Substitutions in a nanobody against a Stenotrophomonas DUF3757 protein

The starting design was a 114-residue nanobody that sat against the strands and loops of a DUF3757 domain-containing protein from Stenotrophomonas, mainly through CDR1, CDR2 and nearby framework. Residues are numbered sequentially along each chain, not by an antibody scheme.

Target sequence: MKYVHGLLLLCLSTGVAGTAAAQEEHCPSPGSIRALPHGLYLVDDPGSPRWLGIAQGGVGGAVTGFASGIVRPHADDETIGFLHGCSYHLQRGEILLKHEDGNDLVALKNLPAWERKKGLFGIVYHECTGPAQVCRFSR

Starting nanobody: QVQLVESGGGLVQAEGSLRLSCLVSGDPSNVLQVGWYRQAPGKQREFVARIHLNGLINYADSVRGRFTISKDNSKKTLYLQMGSLQPEDTAVYYCRLSLFESYWGQGTQVTVSS

This is the structural model for those sequences.
């Protein structure tokens, strides 16, 4: 909002569009995930970032749906945090897929889709449980 | 620094129950997951159960339905409730906490007699 207020006239700038290297991304759709040998789960679509997960023990099988996107907040700005990953239901158990760039610092997008929660040992995180395409963030 | 101390192991008869505890000390603020592993004599260490940051839980096939992993956030304690124990569950049980590195406890012996 503050940036838009001071730069309202820049909304017409094709230069801003051309320099918008920061892409809005979302959690991969369940259908884009390939289950490979040795418990590997991979998203490797052209023009999209890679995501990787490894299942261990009795965790495995086909991907049956999206579970949640997870971002751990950084500092005092609740809209910025570390991309923990996107989790999915499998026929047996669950798996977390990590973005190829690891625990990147991201800005949350589509804020109403994200809910602040407390998890393991009281650690605060943001969770998006909607369809994968609404769990959005940008670098 | 993070340290892990397991307790609750011992000798139990087949079909019995046992509850393991793992006290986590230090600052686990960057934890990704915590869990239990076990190592039977002459075997490699194997996964038993884990809890992820968001509360998702996974079990090894060999224990699903018999073991329950849980935690108490205020006490920074991880639990493994083991039911319907069989002699093949005999092992040293280890608590593991994964951050950027893995931290392991010293282990607690569980022996199931027939």
């Amino acid at each position: 909002m503050k940036y838009v207020h001071g730069l309202l006239l820049l909304c017409l700038s094709t230069g801003v569009a051309g320099t918008a290297a920061a892409q809005e991304e979302h959690c991969p759709s369940p259908g884009s995930i390939r289950a490979l040998p040795h418990g590997l789960y991979l998203v490797d679509d052209p023009g999209s970032p890679r995501w990787l997960g490894i299942a261990q023990g009795g965790v495995g099988g086909a991907v049956t749906g999206f579970a949640s996107g997870i971002v751990r907040p950084h500092a005092d700005d609740e809209t910025i945090g570390f991309l923990h990953g996107c989790s999915y239901h499998l026929q047996r158990g669950e798996i977390l897929l990590k973005h190829e760039d690891g625990n990147d610092l991201v800005a949350l997008k589509n804020l109403p889709a994200w809910e602040r929660k407390k998890g393991l040992f009281g650690i605060v995180y943001h969770e998006c449980t909607g369809p994968a395409q609404v769990c959005r963030f940008s670098r | 620094q993070v340290q892990l101390v397991e307790s609750g192991g011992g000798l139990v008869q087949a079909e019995g129950s046992l509850r393991l505890s793992c006290l986590v000390s230090g600052d686990p603020s960057n934890v990704l997951q915590v869990g239990w592993y076990r190592q039977a004599p002459g075997k490699q260490r194997e996964f038993v159960a884990r809890i992820h940051l968001n509360g998702l839980i996974n079990y090894a096939d060999s224990v699903r339905g018999r073991f329950t992993i849980s935690k108490d956030n205020s006490k920074k304690t991880l639990y493994l409730q083991m039911g319907s124990l069989q002699p093949e569950d005999t092992a040293v049980y280890y608590c593991r906490l994964s951050l950027f590195e893995s931290y392991w406890g010293q282990g607690t012996q569980v022996t199931v007699s027939s």

The binder's Val24, Pro28, Val31 and Val34 gathered around a hydrophobic patch formed by target Leu120, Phe121 and Ile123, and its Asn73 hydrogen bonded to the backbone there. CDR2 lay across the target's strands, while binder Phe47 and Asp61 met a loop at target Gly57 and Gly58. All structures and outcomes here are computed predictions, and real binding may differ.

Trial 1, S29I+L53D, ranked far worse than the parent sequence, at this stage the starting design. Binder Leu53 had rested against target Arg72, His84, Ile123 and Tyr125, with a backbone hydrogen bond to Leu120, whereas binder Ser29 only grazed the target. The variant could not be placed reliably. Burying a charge in place of leucine was a plausible cause, though the two substitutions were not separated.

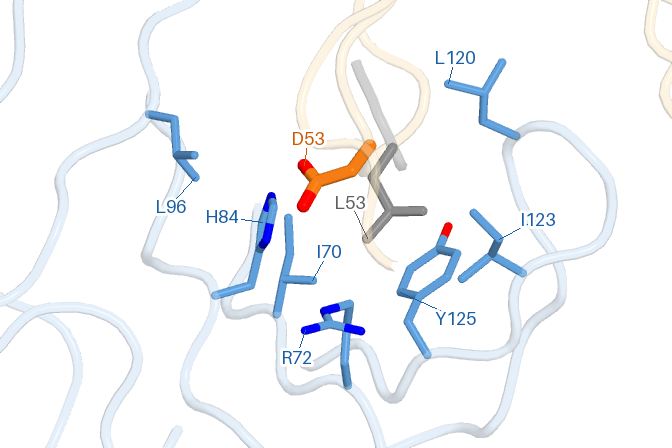
L53D laid onto the parent's pose, with the old side chain gray, the new one orange and target residues including Arg72, His84 and Tyr125 blue. Each close-up shows one of several predicted models, with close polar atoms joined by dashes; the description keeps to bonds found in a majority of the models.

In trial 2, Y59S left the ranking about the same and was not kept. Tyr59 in CDR2 had made no consistent contact, and serine only brushed target Gly57 and Val59, suggesting that little depended on this side chain.

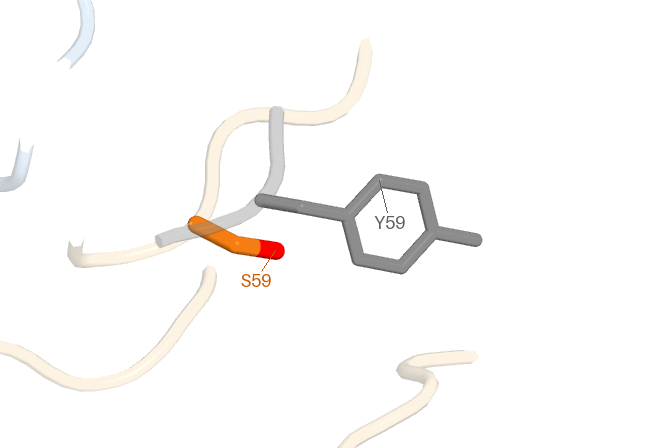
Y59S, with no target residue near enough to draw.

N30Q+L53F, in trial 3, ranked far worse. Asn30 in CDR1 had hydrogen bonded to target Arg72, which binder Leu53 also touched. No dependable pose emerged for the variant. Phenylalanine is hydrophobic like leucine, but its rigid ring may have fitted poorly, or the longer glutamine may have disturbed the contact with the arginine.

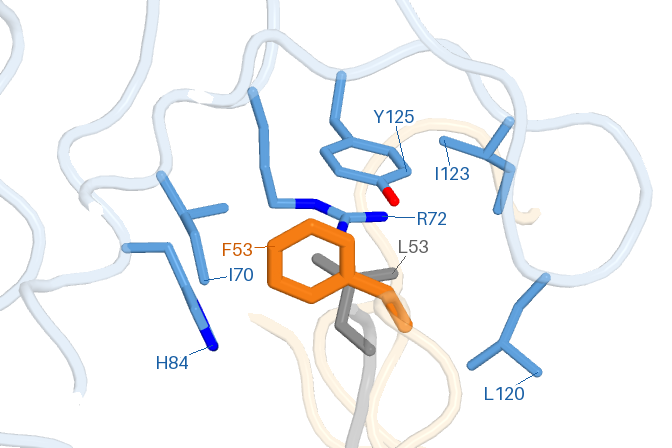
L53F among target Ile70, Arg72, His84, Leu120, Ile123 and Tyr125.

Trial 4 combined N30D+N58W and ranked worse. Asn58 in CDR2 had touched target Val59 and hydrogen bonded to the backbone of Glu94. Aspartate at binder position 30 might seem a natural partner for target Arg72, but the variant's placement was too uncertain to show such a pair, or whether the bulky tryptophan was at fault.

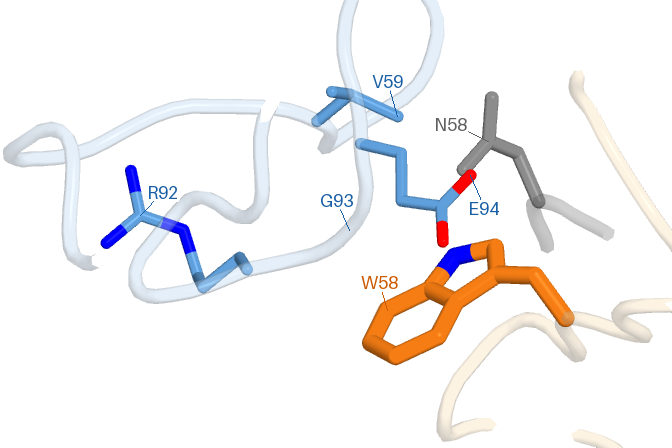
N58W beside target Val59, Arg92, Gly93 and Glu94.

With V34D+L56K, trial 5 ranked far worse. Val34 in CDR1 had lain against target Leu120 and Phe121, and Leu56 in CDR2 against target Glu94. The new contacts could not be established. A carboxylate facing hydrophobic side chains would probably lose water without gaining a partner, a cost that lysine near a glutamate need not repay.

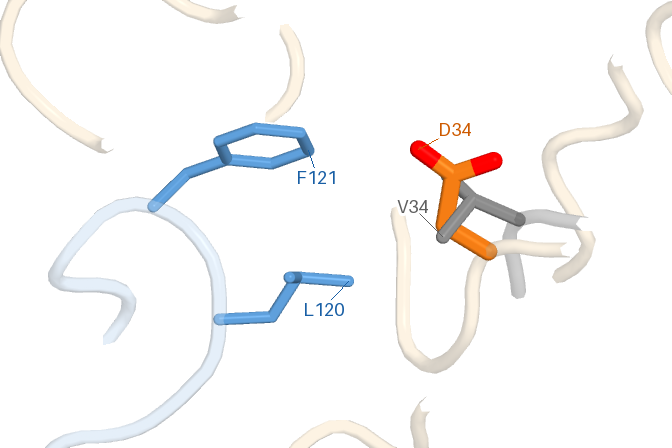
V34D next to target Leu120 and Phe121.

Trial 6, L97I, ranked about level with the parent sequence. Either side chain at this CDR3 position made only glancing contact with target Phe121. Binder Phe47 lost its contact with target Gly57 at no evident cost, and the starting design remained the parent.

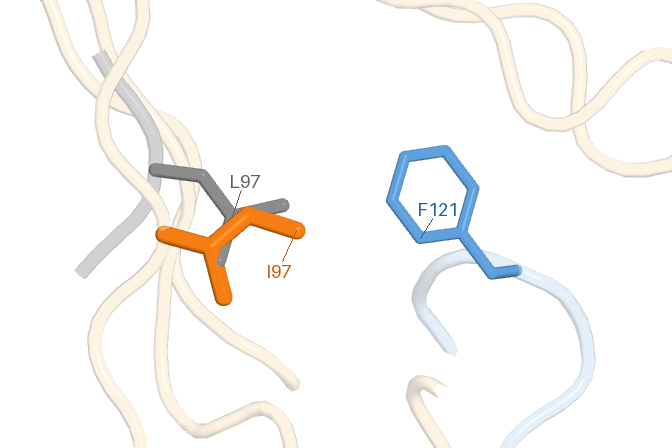
L97I near target Phe121.

Trial 7 introduced N54T+G55E in CDR2, ranked better and became the parent sequence. Threonine kept the contacts of Asn54 with target Ile70 and Tyr125 but gave up its hydrogen bond to target Ser68. Glutamate reached target Gly119, where glycine had made no steady contact. Binder Asn58 also lost its bond to the target's Glu94 backbone. The threonine methyl may have suited its nonpolar neighbors, or the added reach at position 55 may have helped. Either way, the gain came despite lost hydrogen bonds.

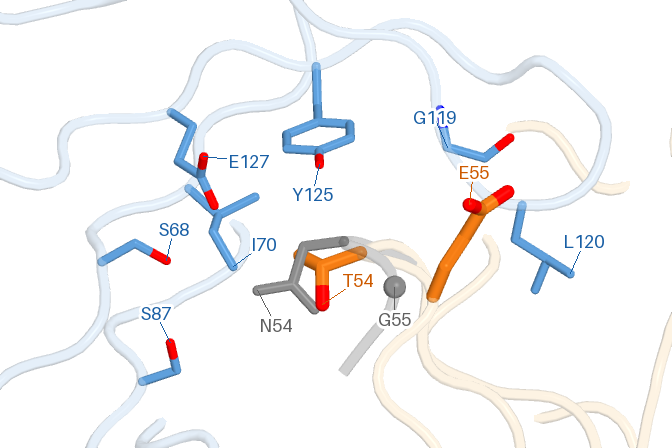
N54T+G55E with target residues including Ser68, Ile70, Gly119 and Tyr125.

L53V+T54I ranked far worse in trial 8, and the model gave no trustworthy arrangement of the complex. These adjacent binder residues had shared target Tyr125, with Thr54 also touching target Ile70. Both replacements were hydrophobic, so that property alone was apparently insufficient. Valine may have been too short to stand in for leucine, or isoleucine too large beside it.

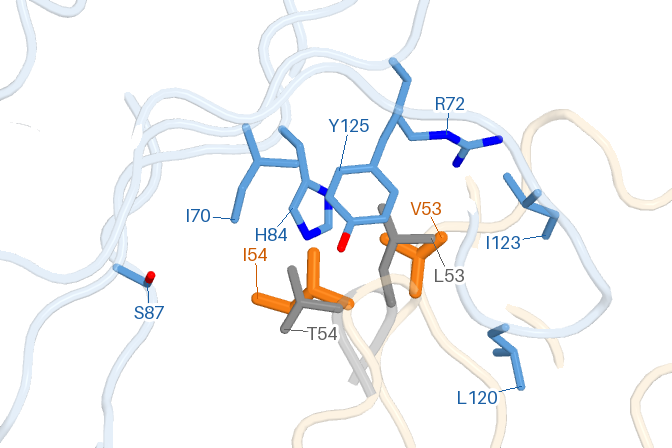
L53V+T54I with target residues including Ile70, Arg72, His84 and Tyr125.

In trial 9, F100W made no real difference to the ranking. Phe100 in CDR3 had lacked any steady contact, and the larger tryptophan reached target Asn103. This added contact outside the main patch brought no predicted benefit, and phenylalanine was retained.

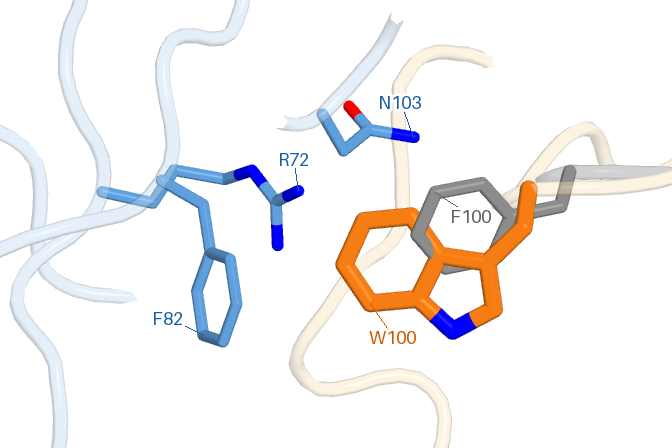
F100W near target Arg72, Phe82 and Asn103.

Trial 10, P28I+L56Y, ranked better, and both substitutions were carried forward. Ile28 in CDR1 met target Phe121 as proline had. Tyr56 kept leucine's contact with target Glu94, extended it to Gly93 and hydrogen bonded to the Glu94 backbone. Binder Ile51 also came against target Leu120. Tyrosine offers a flat ring and a polar tip, which could suit exposed backbone, but removing proline could also have let CDR1 settle differently.

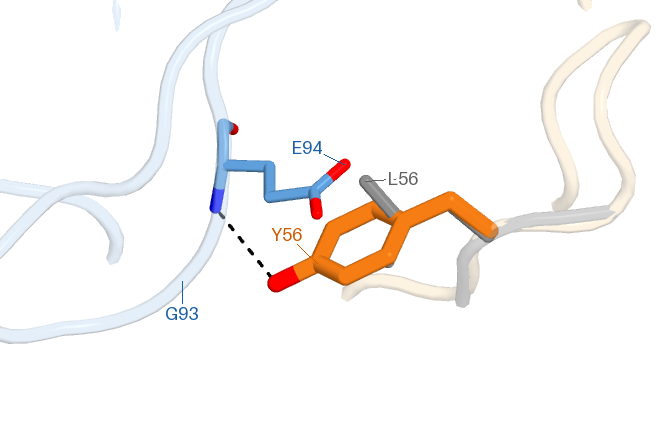
L56Y beside target Gly93 and Glu94.

For E55L+Y56T, in trial 11, the ranking was essentially unchanged, and neither was kept. Binder Leu55 touched target Leu120 as well as Gly119, while Thr56 still touched target Glu94 but lost the backbone bond and the contact with Gly93. Hydrogen bonds from binder Asn30 to target Arg72 and from binder Asn73 to target Gly119 also disappeared. Added hydrophobic contact may have balanced these losses.

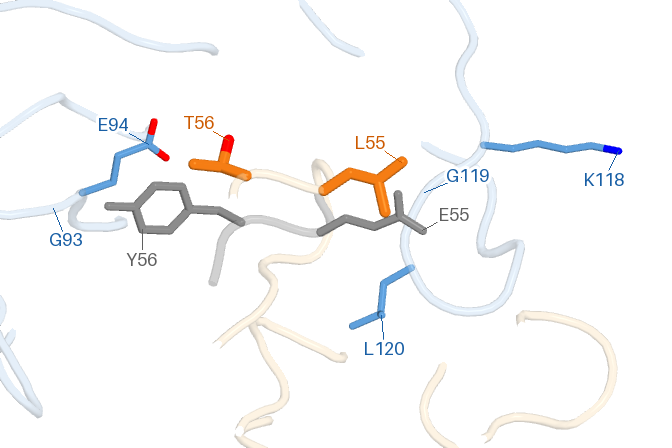
E55L+Y56T with target Gly93, Glu94, Lys118, Gly119 and Leu120.

Trial 12 paired I28Y+L53T and ranked far worse. Binder Thr53 preserved the backbone hydrogen bond with target Leu120 but lost leucine's contacts with Arg72, His84, Ile123 and Tyr125. Binder Asn30 and Ile51 lost contacts too. Although binder Tyr28 reached target Ile123 as well as Phe121, and binder Lys76 joined it at Phe121, these gains did not compensate. The missing leucine packing was the likeliest explanation.

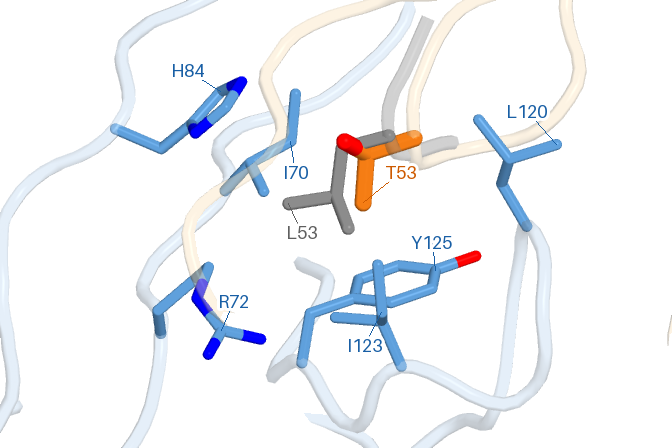
L53T among target Ile70, Arg72, His84, Leu120, Ile123 and Tyr125.

V34I, in trial 13, ranked on a par with the parent sequence and was not adopted. Isoleucine met target Leu120 and Phe121 just as valine had. Binder Lys76 gained contact with target Phe121, while binder Ile51 left target Leu120 and binder Asn73 lost its bond to target Gly119. The site appeared to tolerate an extra carbon without rewarding it.

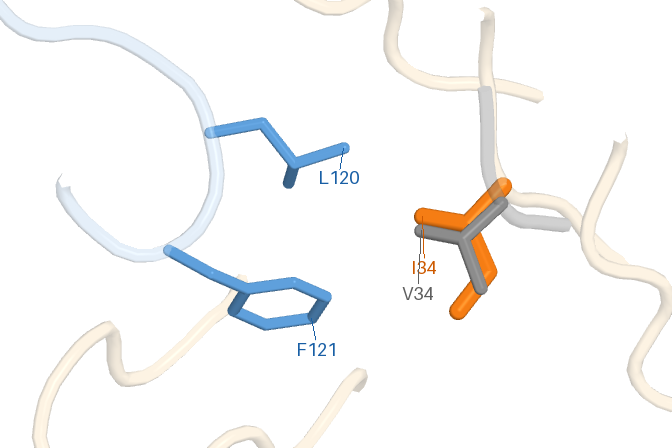
V34I next to target Leu120 and Phe121.

Trial 14 made Y56N+N58F and ranked about the same, leaving the parent sequence in place. Binder Asn56 hydrogen bonded to target Glu94, and Phe58 lay against target Gly93 and Glu94 instead of Val59. Binder Asn30 lost its backbone bond to target Arg72, and binder Ile51 its contact with target Leu120. The new ring seemed to take over the surface that tyrosine had covered, which could explain the even result.

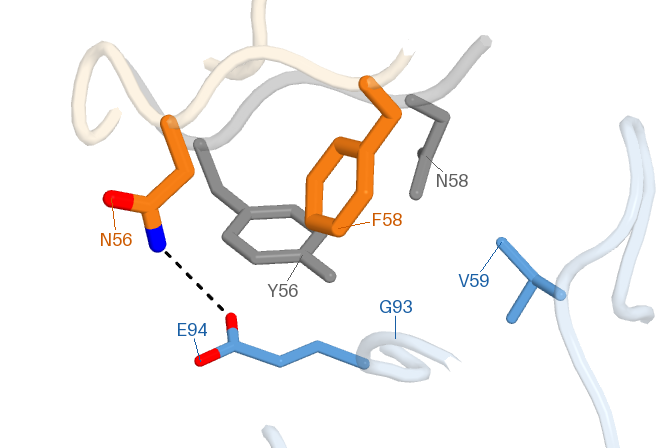
Y56N+N58F beside target Val59, Gly93 and Glu94.

In trial 15, H52T ranked far better and entered the parent sequence. Both histidine and threonine at this CDR2 position only skimmed target Leu120. Elsewhere, binder Lys76 gained contact with target Phe121, while binder Asn30 and Ile51 lost their packing against target Arg72 and Leu120, respectively. These contacts did not explain so large a gain. The smaller, branched residue may have favored a loop shape that positioned its neighbor Leu53 well.

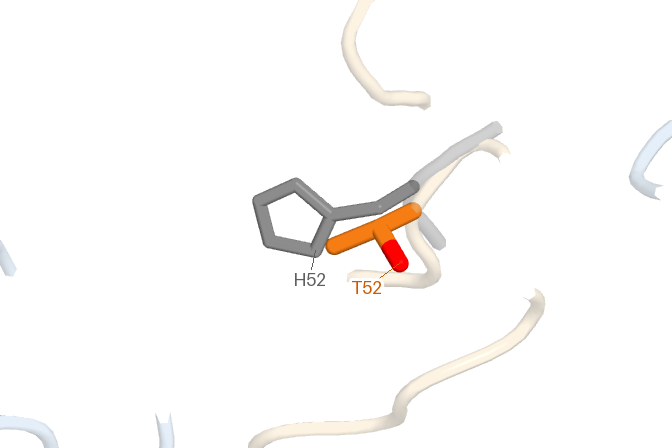
H52T, with no target residue near enough to draw.

Trial 16, V31I, scarcely moved the ranking and was not kept. Val31 in CDR1 touched target Leu120 in the parent sequence, and isoleucine added Phe121 and Ile123. Other binder residues already covered that patch, perhaps leaving little to gain.

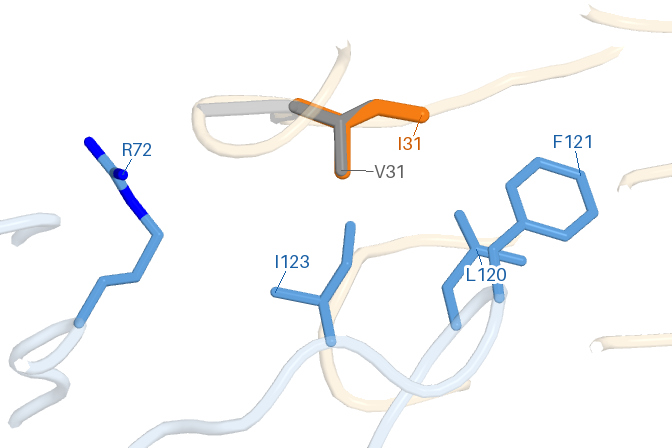
V31I with target Arg72, Leu120, Phe121 and Ile123.

L53A+E55Q ranked far worse in trial 17. Binder Ala53 kept the backbone bond with target Leu120 but no longer reached Arg72, His84, Ile123 or Tyr125. Binder Gln55 retained contact with target Gly119, and both it and binder Ile51 gained contact with target Leu120. As with threonine at position 53, the backbone bond seemed unable to make up for the missing leucine side chain.

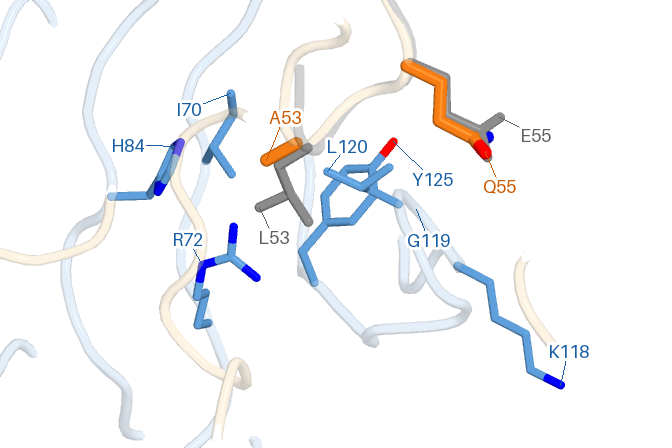
L53A+E55Q with target residues including Arg72, His84, Gly119, Leu120 and Tyr125.

The best design overall came from trial 15. It carried P28I+H52T+N54T+G55E+L56Y, ranked far better than the start and had a confidently predicted interface.

Final nanobody: QVQLVESGGGLVQAEGSLRLSCLVSGDISNVLQVGWYRQAPGKQREFVARITLTEYINYADSVRGRFTISKDNSKKTLYLQMGSLQPEDTAVYYCRLSLFESYWGQGTQVTVSS

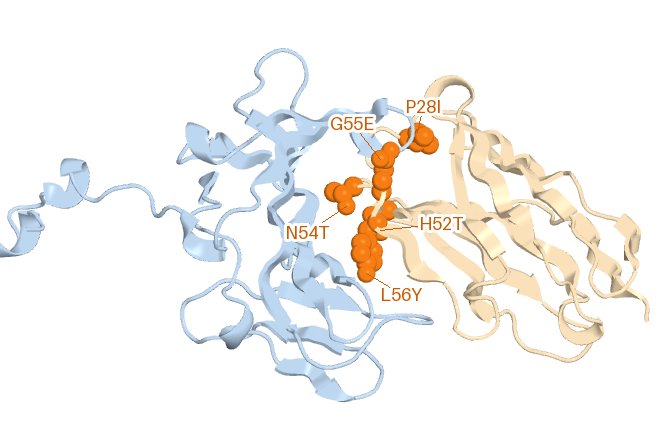
The final complex, with the target pale blue, the binder pale orange and side chains that differ from the start as orange spheres.

Taken together, the predictions favored leucine at binder position 53, its side chain against target Arg72, His84, Ile123 and Tyr125 and its backbone bonded to Leu120. Every variant with aspartate, phenylalanine, valine, threonine or alanine there ranked far worse. Each carried a second substitution, so the case for leucine's size and shape rested on the repeated pattern. The predictions also favored nonpolar cover for target Leu120, Phe121 and Ile123, supplied by binder Val24, Ile28, Val31 and Val34, with framework Asn73 bonding to the nearby target backbone and Lys76 lying against Phe121.

Around binder Leu53, the preferred CDR2 had threonine at position 52, the only substitution shown to help on its own. It also had threonine at 54 against target Ile70 and Tyr125, a side chain at 55 long enough to reach target Gly119, and tyrosine at 56 over target Gly93 and Glu94, although other combinations at 55, 56 and 58 ranked similarly. Extra bulk at binder positions 31, 34 and 100 brought no expected gain in binding. What the predictions argued against was replacing the binder's Leu53 and, on the evidence of one paired substitution, putting a charge at its position 34.